Biochemist: What is the target, and where is the site?

Structural biologist: It is a methylated-DNA-[protein]-cysteine S-methyltransferase DNA binding domain-containing protein from Gammaproteobacteria, possibly just one domain of it. The site spans helices and neighbouring loops. The structures are predictions, and every statement about binding is inferred from them rather than measured.

Biochemist: The target sequence is: MALIQTFNRKDVGKLNKRERIWQAVSRIPRGKVATYGQVARLAGLPGYARYVGYTMKMLPSGSKMPWFRVVNSQGQLSFPKHSEQYRAQQEKLEAEGVVFSEGKFCLQAYQWVID

The starting design, a 72-residue minibinder, is: QSYAGMSPEERLRYFDEYMGEPMDEEAKEYMAQNPSFIELLEEMAKNEEWREHAEFELRILEEVREELKRRQ

A model of the two together, with the target as the first chain:
Amino acid sequence: MALIQTFNRKDVGKLNKRERIWQAVSRIPRGKVATYGQVARLAGLPGYARYVGYTMKMLPSGSKMPWFRVVNSQGQLSFPKHSEQYRAQQEKLEAEGVVFSEGKFCLQAYQWVID
Amino acid sequence: QSYAGMSPEERLRYFDEYMGEPMDEEAKEYMAQNPSFIELLEEMAKNEEWREHAEFELRILEEVREELKRRQ
Repeated sequence: MALIQTFNRKDVGKLNKRERIWQAVSRIPRGKVATYGQVARLAGLPGYARYVGYTMKMLPSGSKMPWFRVVNSQGQLSFPKHSEQYRAQQEKLEAEGVVFSEGKFCLQAYQWVID
Repeated sequence: QSYAGMSPEERLRYFDEYMGEPMDEEAKEYMAQNPSFIELLEEMAKNEEWREHAEFELRILEEVREELKRRQ
């Protein structure tokens, strides 16, 4: 029976869900964005968009992960509009060429299309 | 829309749309039983901006855990 061998290899070779999400987020190109659901699907975790969003909120300061490229499906930033995090995310996206109008941007114009 | 004036069911539906997909049943069960995810929500509940939302999600996952125990 290969079941015991499968469990052992599964433990050693299996990325945890957070690591899969981090890899997916790291692949978003400069100047593009991805929705929480899109990141979840790219990570092989359909239905885990909430988990993606919460994981992004808990990144330590100084992280080099492009967390700011992950947005909601409405073309809006995920933080409260008066928060420091909202301003930081918008500034980073504007620095990469995303154009905001009244706190929104055109998701279709900037959404990463994955081949 | 904000959470103001929404029922719990409306809040779940609103957040599913906000995230761009509903949370599937397998994902609910995984998150309900995952200590790392529960710890993330507990840390979020300490943040004033996320407290209400995080506490709501924690309650939902507790109900999932109780249901899972009954199925065992």

Each mutant is built on the best design so far and compared with it. What does Leu12His/Tyr18Thr/Met19Phe do in the binder's first helix?

Structural biologist: The starting design has no reliable placement on the target, so its contacts are unknown. The mutant is predicted to strengthen binding and becomes the best design so far. His12 hydrogen-bonds to target Arg50 through both backbone and side chain, Thr18 rests against target Ser78, and Phe19 lies over target Tyr36, Ala49, Arg50 and Gly53. A ring plausibly fills the space over the small alanine and glycine, though no substitution can be credited alone.

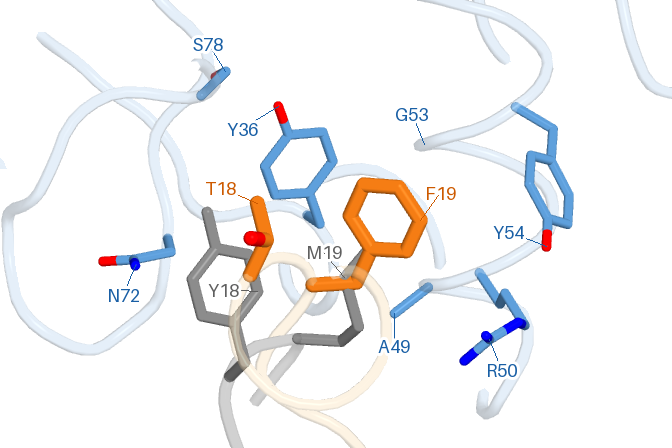
Met19Phe and Tyr18Thr near target Tyr36, Arg50 and Ser78, with old side chains gray, new ones orange and target residues blue. Only one of the repeated predictions is pictured each time, with dashes for its possible hydrogen bonds; only those that persist from model to model count as bonds in the text.

Biochemist: How does Phe15Trp/Phe19His/Phe37Leu fare?

Structural biologist: Phe15 contacts target Tyr54 and Lys57, Phe19 covers the patch just described, and Phe37, in the third helix, meets target Tyr51 and Tyr54. The mutant is expected to be a weaker binder. It cannot be placed reliably, perhaps because a bulkier ring, a more polar ring and a smaller aliphatic group together fit this surface poorly.

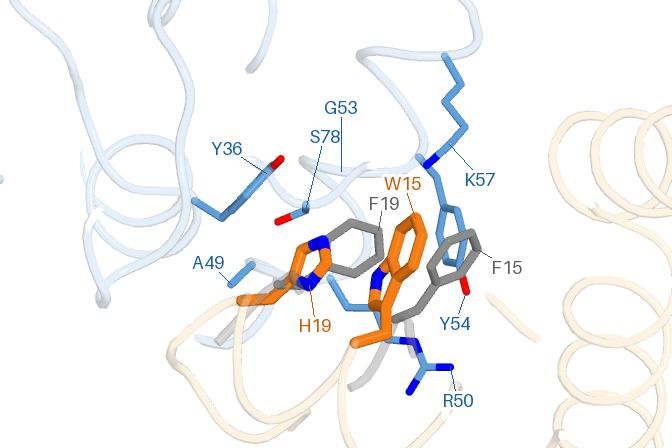
Phe19His and Phe15Trp beside target Tyr36, Arg50, Tyr54 and Lys57.

Biochemist: What about Tyr14Phe/Phe15Arg?

Structural biologist: Tyr14, in the first helix, hydrogen-bonds to the backbone of target Phe79 and touches Pro80, while Phe15 lies against target Tyr54 and Lys57. The pair is predicted to be strongly deleterious. No dependable pose remains. Phenylalanine lacks the bonding hydroxyl, and arginine may be repelled by the target lysine.

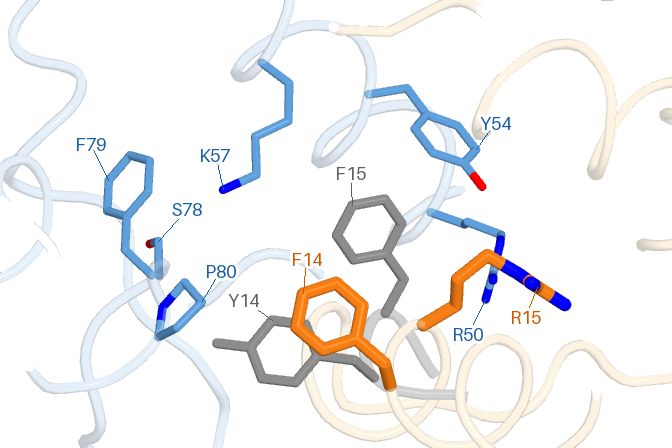
Phe15Arg and Tyr14Phe, overlaid on the earlier pose, with target Tyr54, Lys57, Phe79 and Pro80.

Biochemist: And Gln1Ile/Phe19Tyr/Leu40Ala?

Structural biologist: The terminal Gln1 grazes target Pro80, Phe19 covers the patch around target Ala49, and Leu40, in the third helix, leans on target Tyr51 and Tyr54. This is predicted to weaken binding, and the placement becomes uncertain. Lost leucine packing is one possible cause, but the effects are not separated.

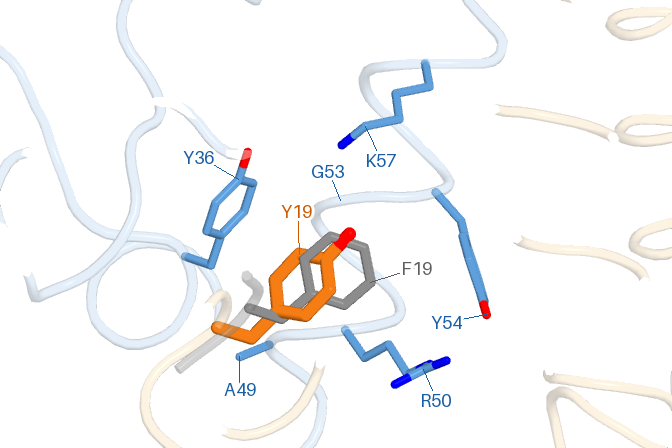
Phe19Tyr among target Tyr36, Ala49, Arg50 and Gly53.

Biochemist: What happens with His12Arg/Phe19Met/Glu21Gln?

Structural biologist: His12 bonds to target Arg50, and both Phe19 and the loop residue Glu21 touch target Ala49. The modelled interface deteriorates sharply, leaving no trustworthy contacts. Adding a positive charge and removing a negative one probably suits this basic site badly, and methionine gives up the flat ring.

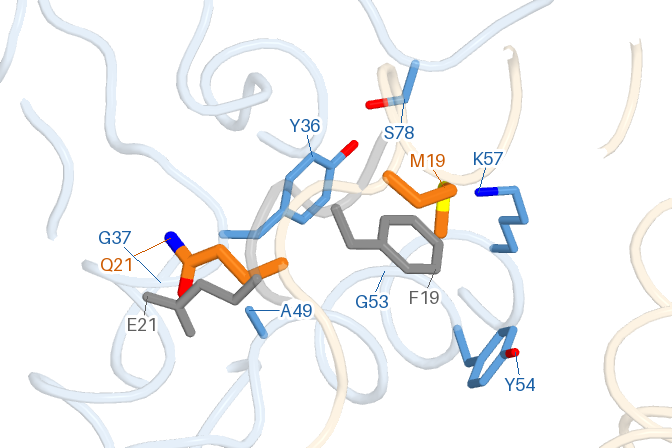
Phe19Met and Glu21Gln near target Tyr36, Ala49 and Gly53.

Biochemist: What does Trp50His do alone?

Structural biologist: The binder's Trp50, in its fourth helix, rests on target Lys57 and Met58. The substitution is predicted to be deleterious. The pose is no longer well defined, suggesting that a smaller, more polar ring cannot replace the indole against those long side chains.

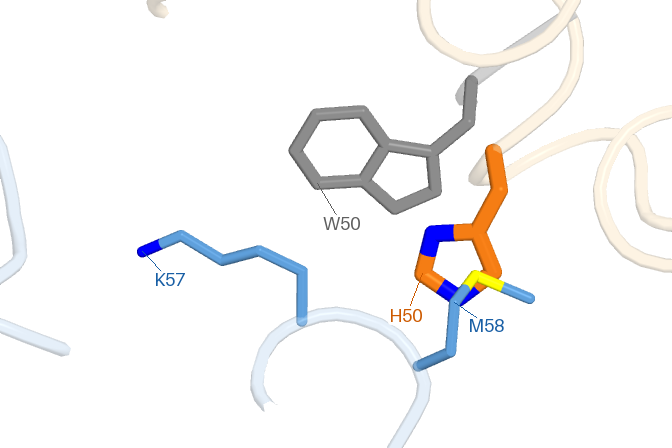
Trp50His, overlaid on the earlier pose, with target Lys57 and Met58.

Biochemist: And Ser36Glu?

Structural biologist: Ser36, in the third helix, touches target Lys17. The change is predicted to be neutral and is not kept. Glutamate retains the contact and adds a salt bridge to that lysine, whose benefit may be offset by the cost of desolvating the charges.

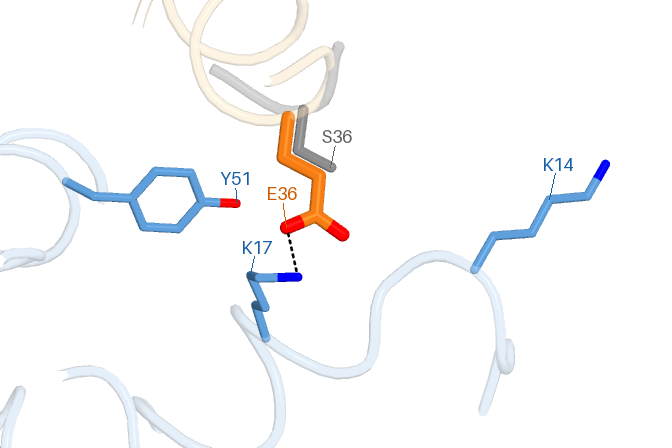
Ser36Glu with target Lys14, Lys17 and Tyr51.

Biochemist: How about Tyr3Gln/Asp16Trp/Glu57Leu?

Structural biologist: Tyr3, in the opening loop, contacts target Lys57 and Pro80. Asp16 in the first helix and Glu57 in the fourth both form salt bridges with target Arg50, and Glu57 also touches and hydrogen-bonds to target Tyr54. The mutant is expected to be a much weaker binder, with no settled pose. Removing both carboxylates from around the arginine is a likely contributor, as is losing the tyrosine ring.

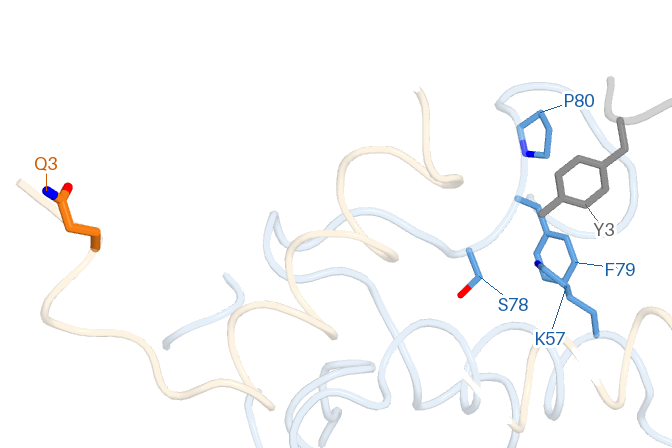
Tyr3Gln, overlaid on the earlier pose, near target Lys57, Ser78 and Pro80.

Biochemist: What comes of Tyr14Leu/Phe15Glu?

Structural biologist: Tyr14 reaches target Phe79 and Pro80, and Phe15 meets target Tyr54 and Lys57. Binding is predicted to weaken greatly, and the binder's position is unresolved. Neither charge at position 15 has fared well, which hints at a need for nonpolar packing, although Tyr14 changes in both mutants.

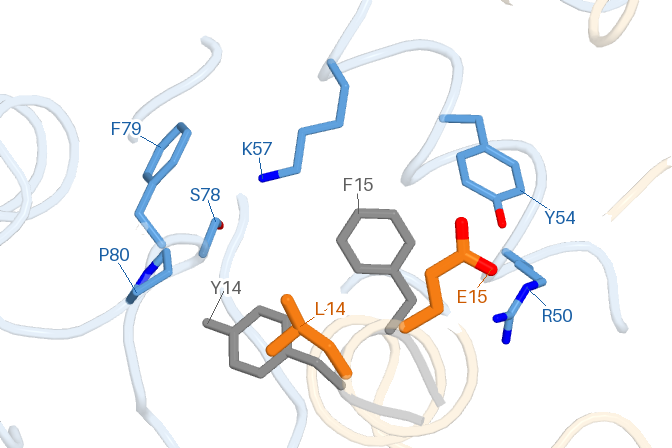
Phe15Glu and Tyr14Leu, overlaid on the earlier pose, with target Tyr54, Lys57 and Pro80.

Biochemist: And Leu41Ala?

Structural biologist: Leu41, in the third helix, sits against target Tyr54. This single substitution is predicted to be highly deleterious. No reliable pose survives. Alanine presumably leaves a gap beside the tyrosine and may also loosen the binder's own helical packing.

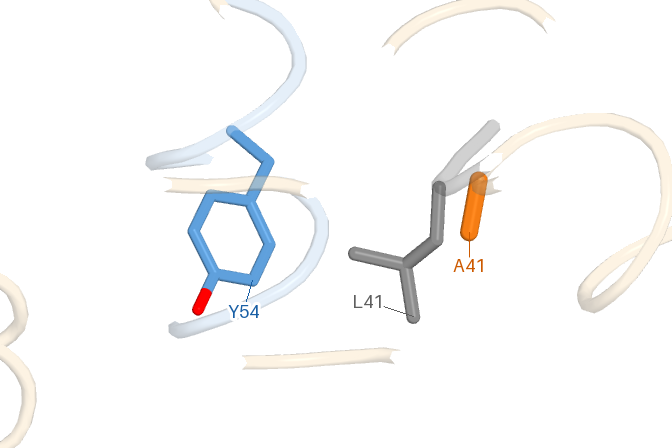
Leu41Ala, overlaid on the earlier pose, beside target Tyr54.

Biochemist: What does Met31Tyr/Ser36Glu give?

Structural biologist: Met31, in the second helix, has no consistent target contact, and Ser36 touches target Lys17. The modelled interface improves, and both substitutions are carried forward. Tyr31 brushes target Gly47 and Arg50, Glu36 forms its salt bridge with target Lys17, and Thr18 leaves target Ser78. Since Ser36Glu alone is neutral, the gain seems to come from Tyr31 or the combination, though such light contact hardly explains it.

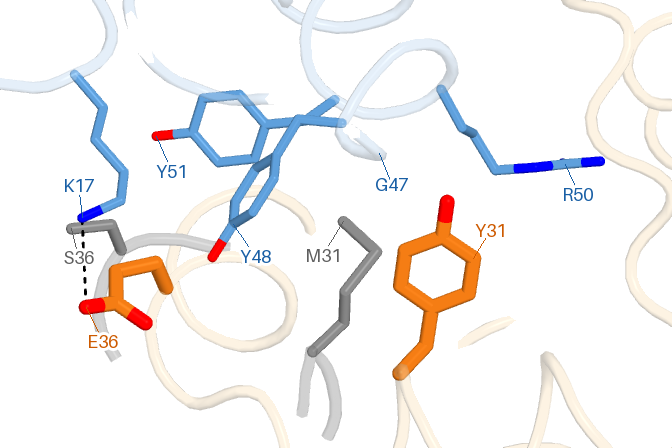
Ser36Glu and Met31Tyr with target Lys17, Gly47, Tyr48 and Arg50.

Biochemist: From there, what about Tyr3Leu/Met6Leu/Leu40Phe?

Structural biologist: Tyr3 now hydrogen-bonds to target Lys57 and the Ser78 backbone, and contacts Pro80. Met6, in the same binder loop, skims that proline, while Leu40 meets target Tyr51 and Tyr54. The mutant is expected to be a far weaker binder and has no clear placement. Leucine cannot make the tyrosine's side-chain hydrogen bonds, and phenylalanine may crowd the target's rings.

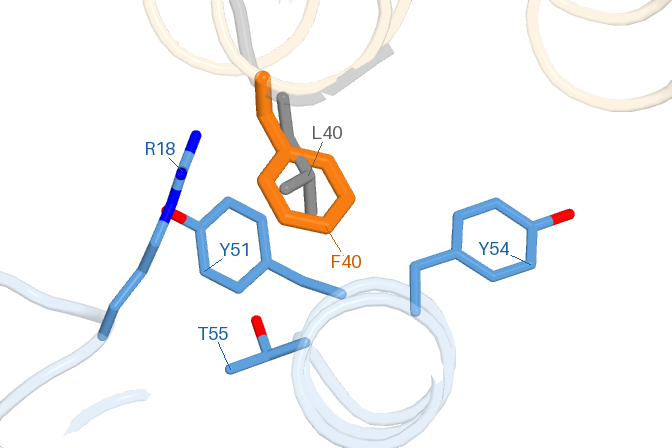
Leu40Phe, overlaid on the earlier pose, near target Arg18, Tyr51, Tyr54 and Thr55.

Biochemist: And Phe15Trp/Phe37Trp/Leu41Ile?

Structural biologist: All three original residues contact target Tyr54, with Phe37 also reaching target Arg50 and Tyr51. The modelled interface deteriorates severely, and the new contacts cannot be assigned. The replacements are all hydrophobic, so shape probably matters around this tyrosine.

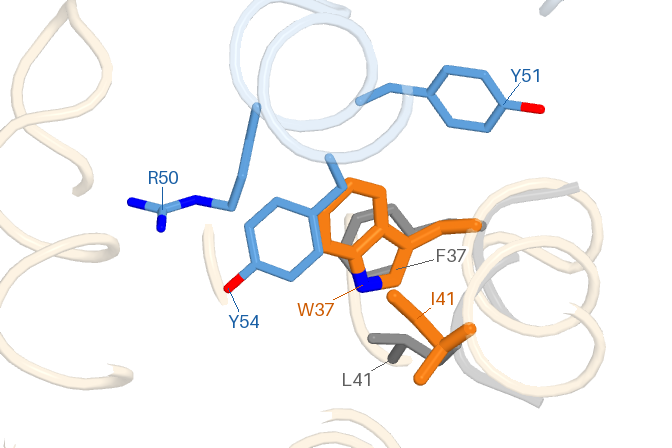
Phe37Trp and Leu41Ile against target Arg50, Tyr51 and Tyr54.

Biochemist: What is the effect of Asn34Asp?

Structural biologist: Asn34, in the loop before the third helix, hydrogen-bonds to target Tyr48. The substitution is predicted to strengthen binding greatly, making this the best design so far. Aspartate keeps that bond, lies against target Lys17 and forms a salt bridge with it. Elsewhere, His12 regains hydrogen bonds to target Arg50 and Glu21 gains one to the target Tyr48 backbone, while Phe37 loses target Arg50 and Trp50 loses target Met58. Adding a complementary charge with almost no change in shape probably anchors the loop.

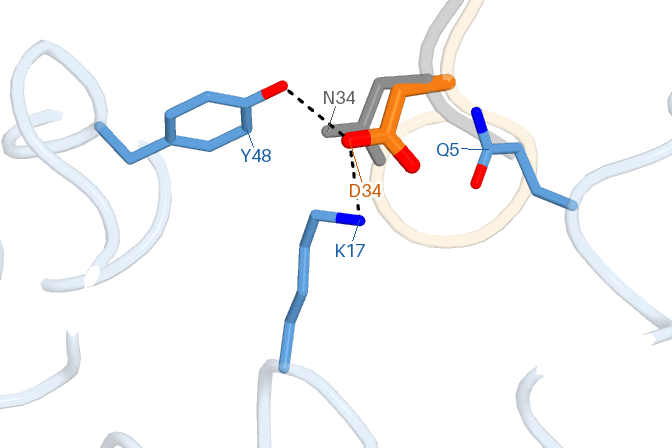
Asn34Asp, with the old binder overlaid on the new pose, near target Gln5, Lys17 and Tyr48.

Biochemist: How does Phe15Ser fare?

Structural biologist: Phe15 lies against target Tyr54 and Lys57. Replacing it is predicted to be strongly deleterious. Serine only grazes target Arg50 and Tyr54. Tyr3 also loses its hydrogen bonds to target Lys57 and Ser78, and the His12 backbone loses its bond to target Arg50. The ring therefore appears to matter in itself, both for packing and for holding its neighbours in place.

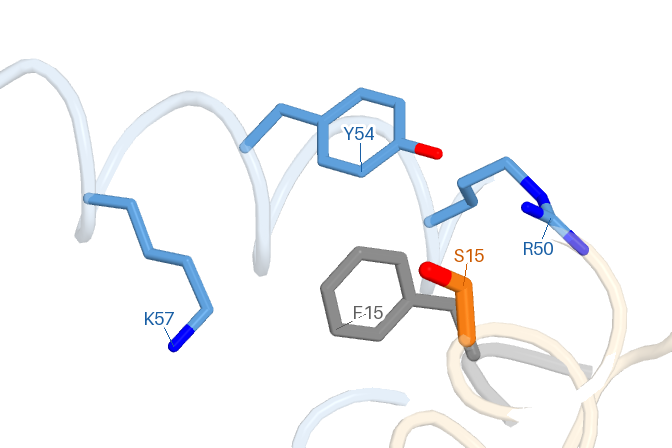
Phe15Ser with target Arg50, Tyr54 and Lys57.

Biochemist: And Ile38Leu?

Structural biologist: Ile38, in the third helix, makes no persistent contact with the target. Predicted binding is essentially unchanged, so isoleucine stays. Leucine makes none either, which probably explains why the swap matters little.

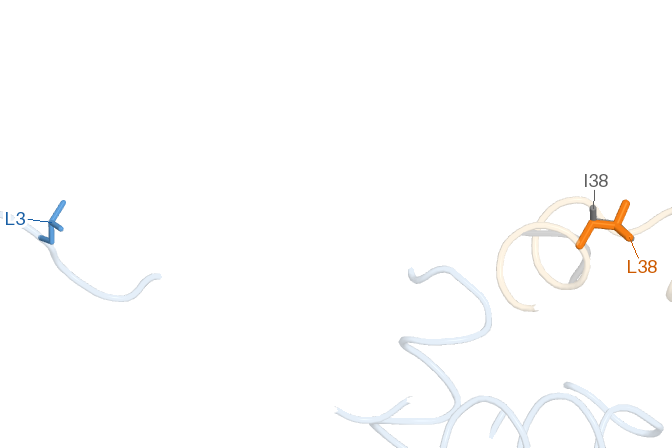
Ile38Leu with target Leu3.

Biochemist: What about Phe19Tyr by itself?

Structural biologist: Phe19 covers target Tyr36, Ala49, Arg50, Gly53 and Tyr54. The substitution is predicted to be neutral and is not adopted. Tyrosine covers the same residues, so either ring seems to serve. That points toward the other substitutions in Gln1Ile/Phe19Tyr/Leu40Ala, although the background differs.

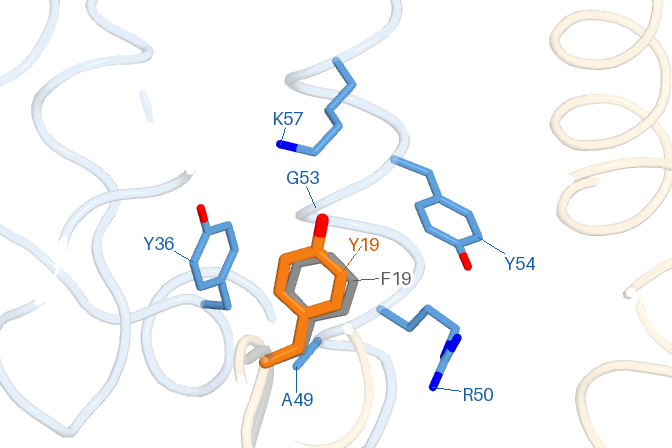
Phe19Tyr over target Tyr36, Ala49, Arg50, Gly53 and Tyr54.

Biochemist: What happens with Glu39Gln/Glu43Tyr?

Structural biologist: Both are in the third helix. Glu39 has no regular target partner, whereas Glu43 forms a salt bridge with target Arg18 and touches Met58. The mutant is expected to bind about as well, and the glutamates stay. Tyr43 keeps the methionine contact without the bridge, while binder Trp50 gains contact with that methionine and Leu40 loses it. The bridge may contribute little, or the repacking may compensate.

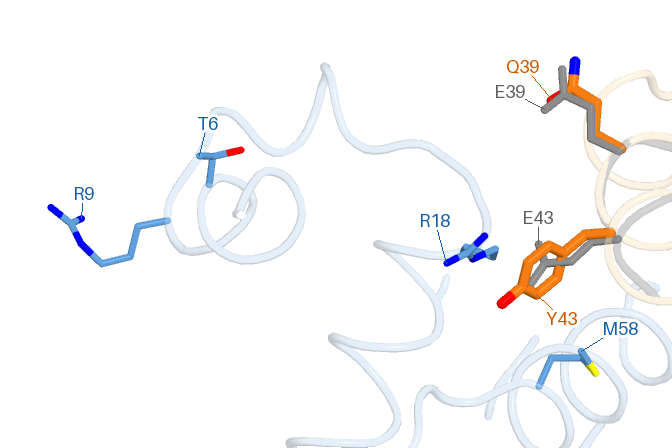
Glu43Tyr and Glu39Gln near target Arg9, Arg18 and Met58.

Biochemist: And His12Tyr/Glu21Asp?

Structural biologist: His12 hydrogen-bonds to target Arg50. Glu21 touches target Gly47 and Ala49 and bonds to the backbone of Tyr48 and Ala49. The pair is predicted to weaken binding markedly. Tyr12 merely rests on the arginine, and Asp21 on the alanine. Binder Tyr30 loses its bond to target Gly47, Asp34 shifts its packing from target Lys17 to Tyr48, and Leu40 leaves target Met58, though Thr18 regains target Ser78. Aspartate may be too short to reach the backbone, and tyrosine poorly shaped to replace histidine; either could be responsible.

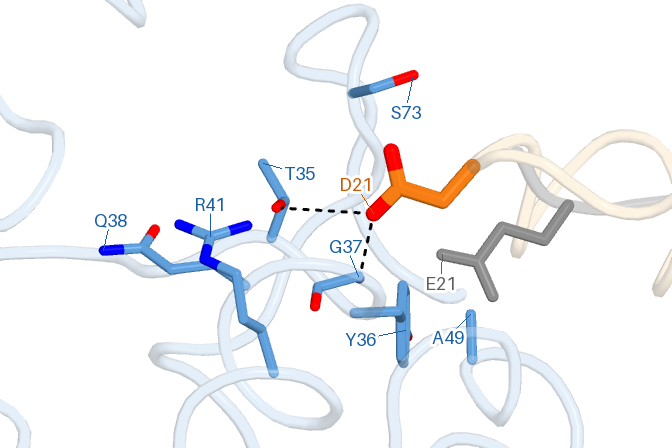
Glu21Asp near target Tyr36, Gly37 and Ala49.

Biochemist: Which design comes out best overall?

Structural biologist: The one carrying Leu12His/Tyr18Thr/Met19Phe/Met31Tyr/Asn34Asp/Ser36Glu. It has a well-defined modelled interface and is expected to be a far stronger binder than the start. Its sequence is: QSYAGMSPEERHRYFDETFGEPMDEEAKEYYAQDPEFIELLEEMAKNEEWREHAEFELRILEEVREELKRRQ

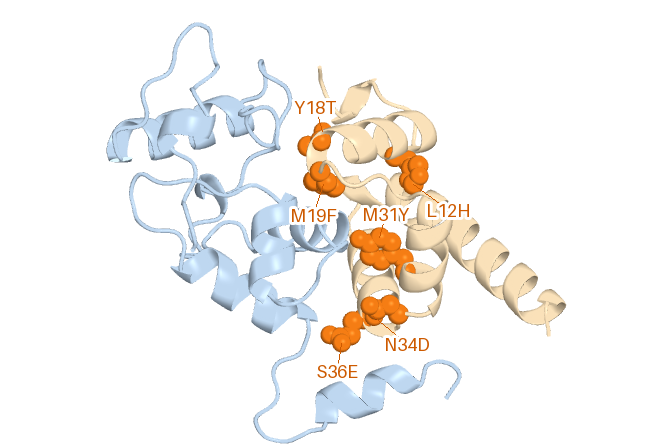
The final complex, with the target pale blue, the binder pale orange and side chains that differ from the start as orange spheres.

Biochemist: So what does this target want from a binder?

Structural biologist: The predictions favor closely fitted hydrophobic side chains around target Tyr54, supplied by Phe15, Phe37, Leu40 and Leu41, with the clearest evidence for Phe15 and Leu41. They also favor phenylalanine or tyrosine at binder position 19, and tryptophan at 50 against target Lys57.

Around that core, they favor acids and hydrogen-bonding groups facing the basic residues: His12, Asp16 and Glu57 at target Arg50, and especially Asp34 at target Lys17. Tyr3 and Glu21 hold the target's loops, and Tyr31 helps in company with Glu36, though these are judged only in combinations. Not every salt bridge counts, since adding one at position 36 or losing one at 43 leaves predicted binding similar.

The predictions argue against shrinking the core side chains, enlarging several at once, putting charge at position 15, or stripping away the polar partners of target Arg50 and the nearby backbone.